Shaping a minibinder for an Antarctobacter metallopeptidase

The target is a metallopeptidase family protein from Antarctobacter sp., or possibly one domain of it. Its site includes a strand running through a mix of hydrophobic and charged residues, flanked by helices and loops.

Target sequence: MTDVARFYDIAERTIAGFPDPFRAAARAVLLRIVDWPPDTILKDMQIANPLDLTGLYDGVPMTEKSFADPAPFPDTVWLFREPILNEWRDRGDIELDDLIAHVTVHEFAHHFGWSDDDIATIDRWWE

Starting binder, 63 residues: MKKYKFKYMLKDKNGNDVELGRGYFESKEEIIKILYKIAKKEYDTDLTYEEFEKEAEKQLKEQ

Every structure and outcome here is a prediction, with no measured affinity behind it. Each candidate is made from and compared with the parent, the best design so far. Mutations always refer to the binder, whose second strand initially lies along the target's strand, with its first helix alongside.

Q: Does F25→Y + E42→Y hurt binding? Strand residue F25 rests on target L30 and P74, and helix residue E42 forms a salt bridge with target R32.

A: Yes, predicted binding suffers, and no reliable pose emerges. Losing the charge pair or adding a hydroxyl to a hydrophobic contact could be responsible.

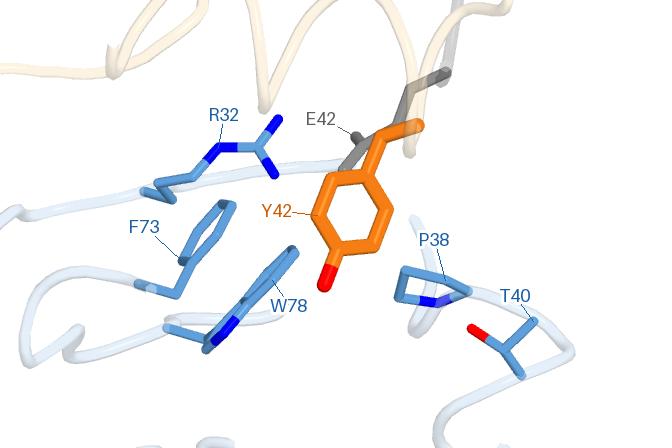
E42→Y near target R32, P38 and W78, with the old side chain gray, the new one orange and target residues blue. These views use one predicted model apiece and draw its polar contacts as dashes; only those that persist from model to model count as bonds in the text.

Q: Is Y24→R + F25→W a help, a hindrance or neither? Y24 touches target R27 and shares a backbone hydrogen bond with it, while F25 meets target L30 and P74.

A: A predicted hindrance, with the binder's placement uncertain. Arginine may repel target R27, or tryptophan may be too bulky.

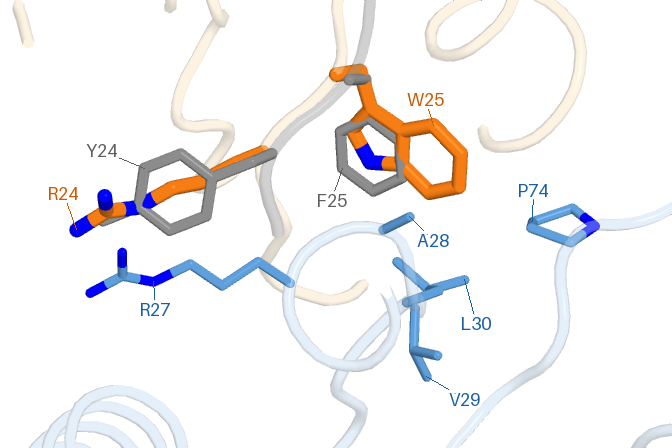
Y24→R + F25→W near target R27, L30 and P74.

Q: Does E19→Y + F25→L make a better, worse or equivalent binder? Strand residue E19 lies against target Y8, and F25 against target L30 and P74.

A: A far worse one, by prediction. Without a dependable pose, the loss of an acid cannot be separated from the loss of the phenyl ring.

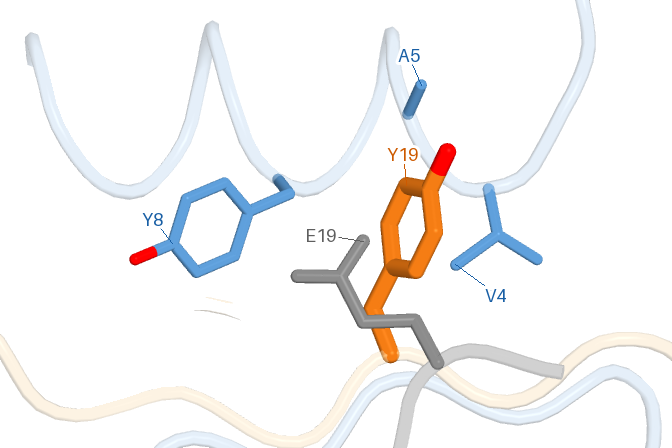
E19→Y near target V4, A5 and Y8.

Q: How would G21→F + E42→T change the interaction? Strand residue G21 only grazes target Y8 and L30 to R32, while E42 pairs with target R32.

A: It is expected to weaken greatly, and the docking is unresolved. A ring may not fit where glycine sits, and threonine cannot form the salt bridge.

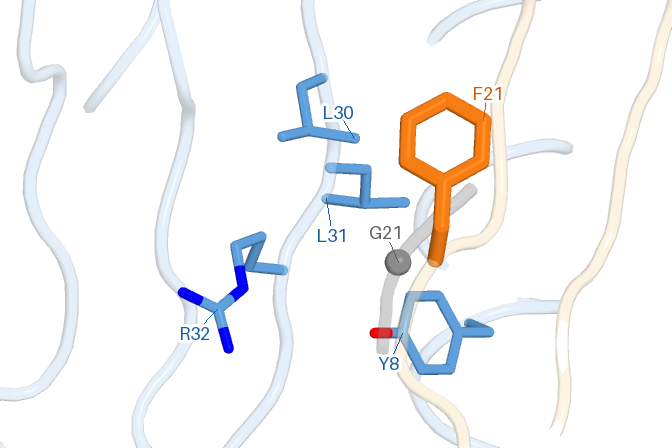
G21→F laid onto the parent's pose, near target Y8, L30, L31 and R32.

Q: How does R22→V + I38→Y rate? Strand residue R22 rests on target Y8, forms salt bridges with D9 and E12, and bonds backbone to backbone with L31. Helix residue I38 leans on target R32.

A: Most likely very harmful, with no trustworthy pose. Valine lacks arginine's reach and charge, though the larger tyrosine may contribute too.

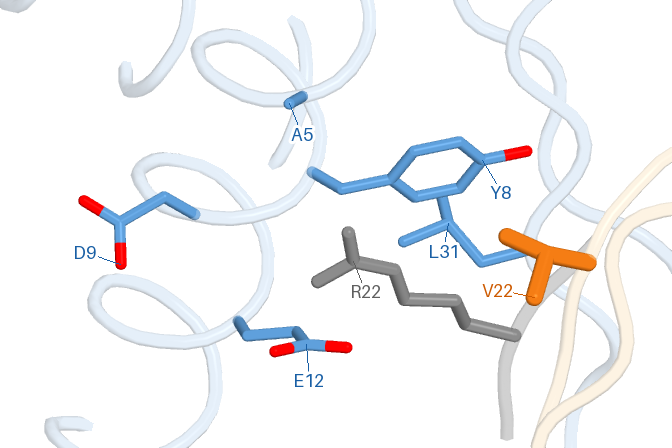
R22→V near target Y8, D9, E12 and L31.

Q: Would E19→D + F25→D hurt binding? These positions touch target Y8 and the target's L30/P74 patch, respectively.

A: Yes, modelled binding declines and the pose is unclear. Aspartate tends to disfavor strands and suits hydrophobic patches poorly, but neither mutation is tested alone.

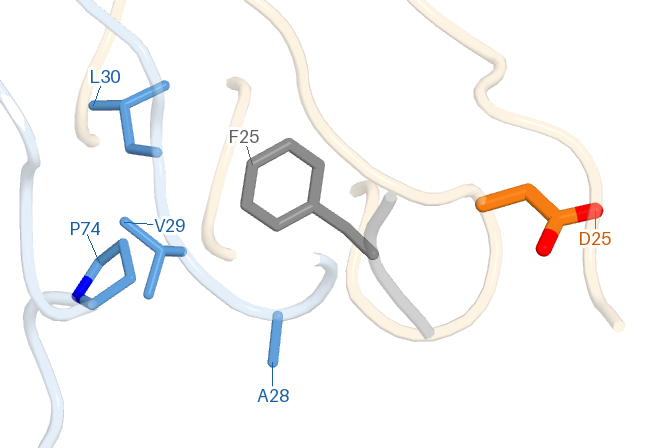
F25→D laid onto the parent's pose, near target L30 and P74.

Q: What is the verdict on R22→L, at the residue that reaches target Y8, D9, E12 and L31?

A: A hindrance in the model, which cannot settle on a pose. Leucine, like valine, could keep the backbone bond but offers the target's acids no partner, suggesting that arginine's charged tip matters.

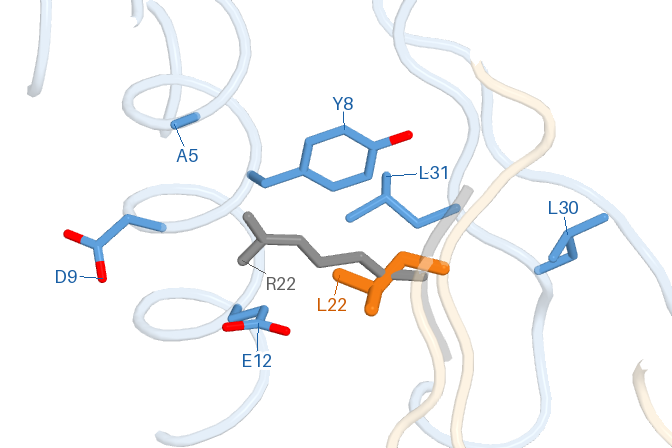
R22→L near target Y8, D9, E12 and L31.

Q: Is G23→T better, worse or equivalent? This strand glycine brushes target R27 and V29.

A: Worse, as computed, with no convincing placement. Threonine usually suits strands, so lack of room is a plausible cause.

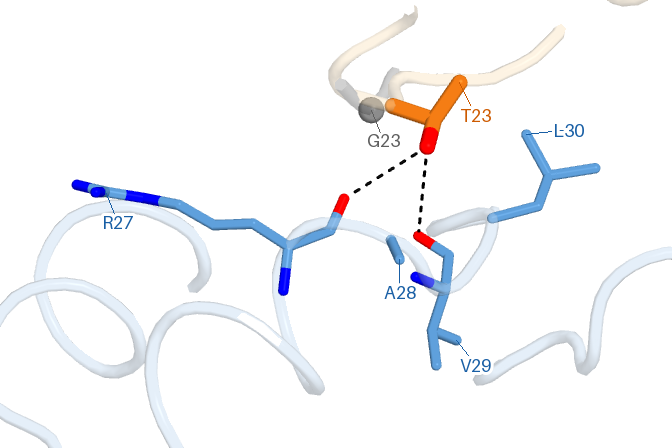
G23→T near target R27, V29 and L30.

Q: What would E30→V do to the interaction? This helix residue has no lasting contact with the target.

A: It is predicted to weaken it, leaving the pose in doubt. The contacts offer no explanation, although valine is generally less comfortable in helices.

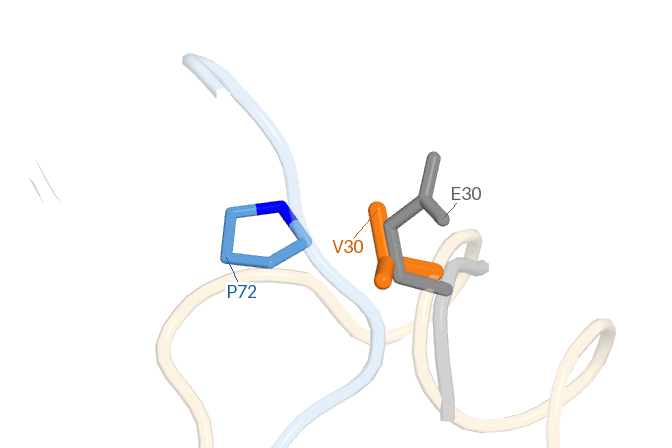
E30→V with target P72.

Q: How should G21→V be rated, given glycine's faint contact with target Y8 and L30 to R32?

A: Harmful, most likely, and the binder finds no secure pose. Together with the phenylalanine candidate, this suggests little room for a side chain here.

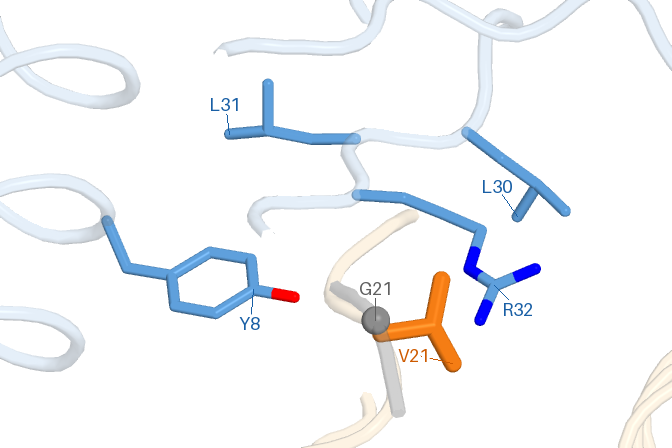
G21→V near target Y8, L30, L31 and R32.

Q: Does D17→I + L20→A hurt binding? Loop residue D17 makes no persistent target contact, and strand residue L20 has a backbone hydrogen bond to target R32.

A: No, it is predicted to help greatly, and this candidate becomes the parent. The pose shifts. I17 and A20 both touch target V4, and A20 bonds backbone to backbone with target I33. Binder K7 now rests on target Y8, while E19 leaves that ring to meet target V34 and form a salt bridge with R32. Binder Y24 loses its backbone bond to target R27, and F25 leaves target L30.

A hydrophobic loop residue may cover V4 while the smaller alanine lets the strands draw together, but the credit belongs to the pair.

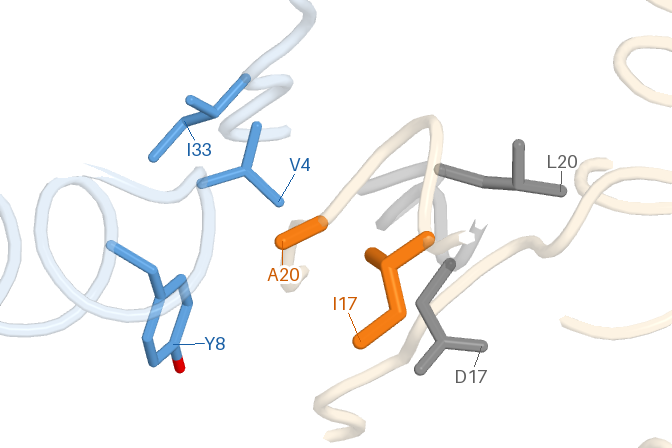
D17→I + L20→A near target V4, Y8 and I33, with the old binder laid onto the new pose.

Q: Is I34→L a help, a hindrance or neither? This helix residue sits against target F73 and P74.

A: A large predicted help, so it is carried forward in the new parent. L34 contacts target L30 instead. Leucine branches farther from the backbone and favors helices, which may let it cover the hydrophobic strand residue that F25 has left.

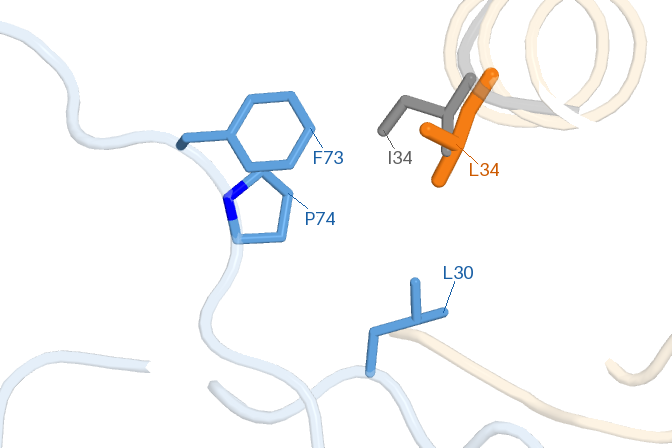
I34→L near target L30, F73 and P74.

Q: Does E19→D + E42→P give a better, worse or equivalent binder? Both glutamates form salt bridges with target R32, and E19 also touches target V34.

A: A much worse one, by computation. D19 keeps both its contacts, but P42 has no steady partner. The binder's own Y8 gains a hydrogen bond to target R32, while binder R22 loses its hydrogen bond to the backbone of target A26 and its packing against L31. Proline, which removes a charge and can disrupt a helix, is the likelier culprit, though it is not isolated.

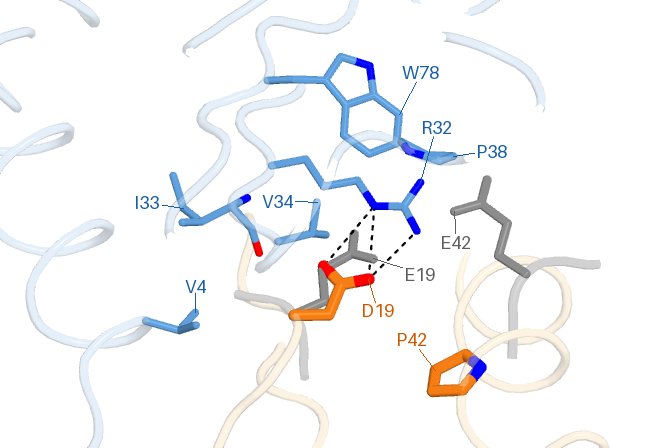
E19→D + E42→P near target R32, V34 and P38.

Q: How would Y43→H affect the interaction? This helix residue just skims target V34.

A: It would weaken it, the model predicts. H43 skims V34 as well, so the contacts do not explain the decline.

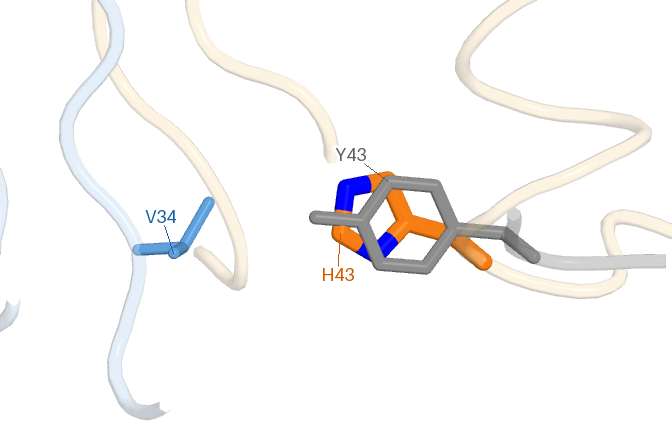
Y43→H beside target V34.

Q: How does I38→W rate, at the helix position that leans on target R32?

A: Most likely harmful. W38 keeps that contact and adds target L30, but binder K5 and E42 lose their salt bridges to target E12 and R32, and I17 slips off target V4. The bulky ring may nudge the binder out of place, a reading that also fits the earlier tyrosine here.

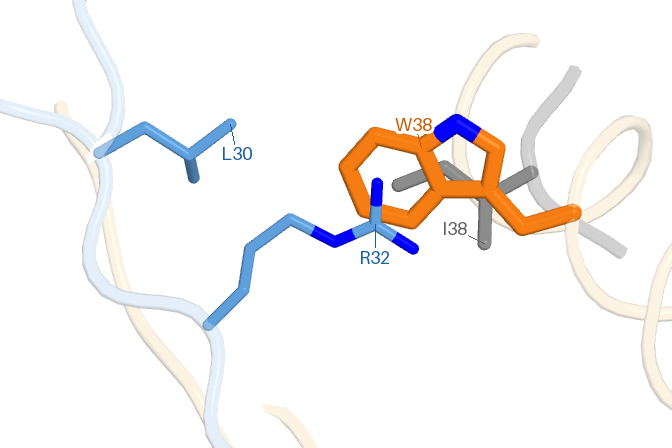
I38→W near target L30 and R32.

Q: Would K7→R + K37→Y hurt binding? K7, on the first strand, lies against target Y8, while helix residue K37 has no regular target contact.

A: Yes, predicted binding suffers badly. R7 stays on target Y8, Y37 reaches target F73, and binder E19 gains packing against target R32, yet I17 loses target V4. The new contacts may pull the loop away, though neither mutation can be blamed alone.

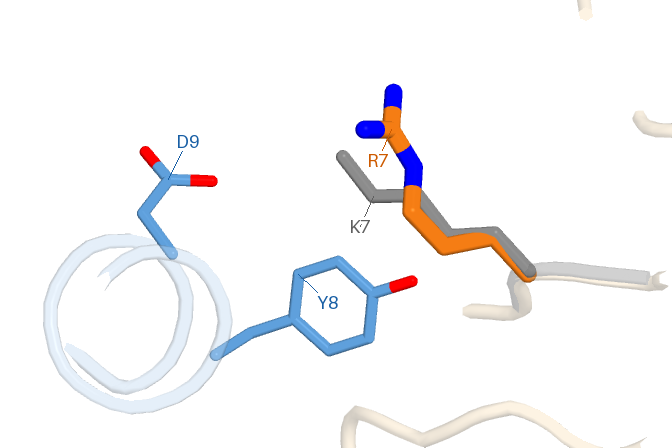
K7→R near target Y8 and D9.

The best design carries D17→I + L20→A + I34→L. It is predicted to bind far better than the start, and its interface is modelled with confidence.

Final sequence: MKKYKFKYMLKDKNGNIVEAGRGYFESKEEIIKLLYKIAKKEYDTDLTYEEFEKEAEKQLKEQ

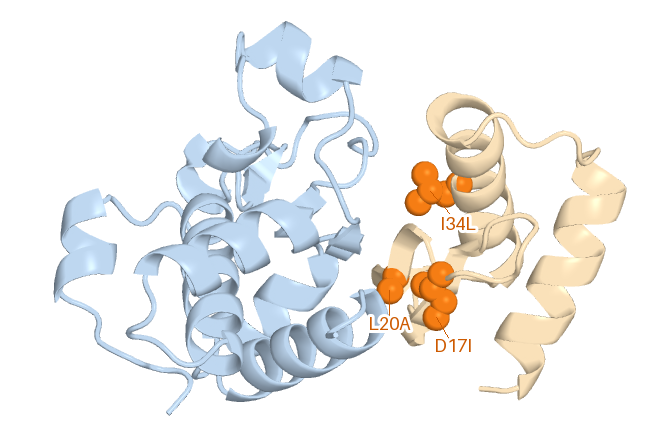
The final complex, with the target pale blue, the binder pale orange and the side chains that differ from the start as orange spheres.

The predictions favor a binder strand that pairs with the target's backbone, through binder A20 to target I33 and binder R22 to target L31. Position 22 appears to need a long, positive side chain, which covers target Y8, pairs with E12 and hydrogen-bonds to the backbone of A26 and V29. Binder K5 also pairs with target E12, K7 lies on target Y8, and Y24 rests on target R27. Target R32 is best served by acids at binder positions 19 and 42, with isoleucine at 38 beside it. Aliphatic side chains suit the hydrophobic spots: leucine at 34 for target L30, and isoleucine at 17, introduced together with the small residue at 20, for target V4.

The predictions argue against replacing the binder's glycines at 21 and 23, putting a hydrophobic residue at 22, or enlarging 38 to an aromatic ring. Proline at 42 is also suspect, and E30 and Y43 are best kept despite having little or no target contact. Extra contacts with target L30 or F73 do not appear to pay when the hold on V4 or the salt bridges is lost.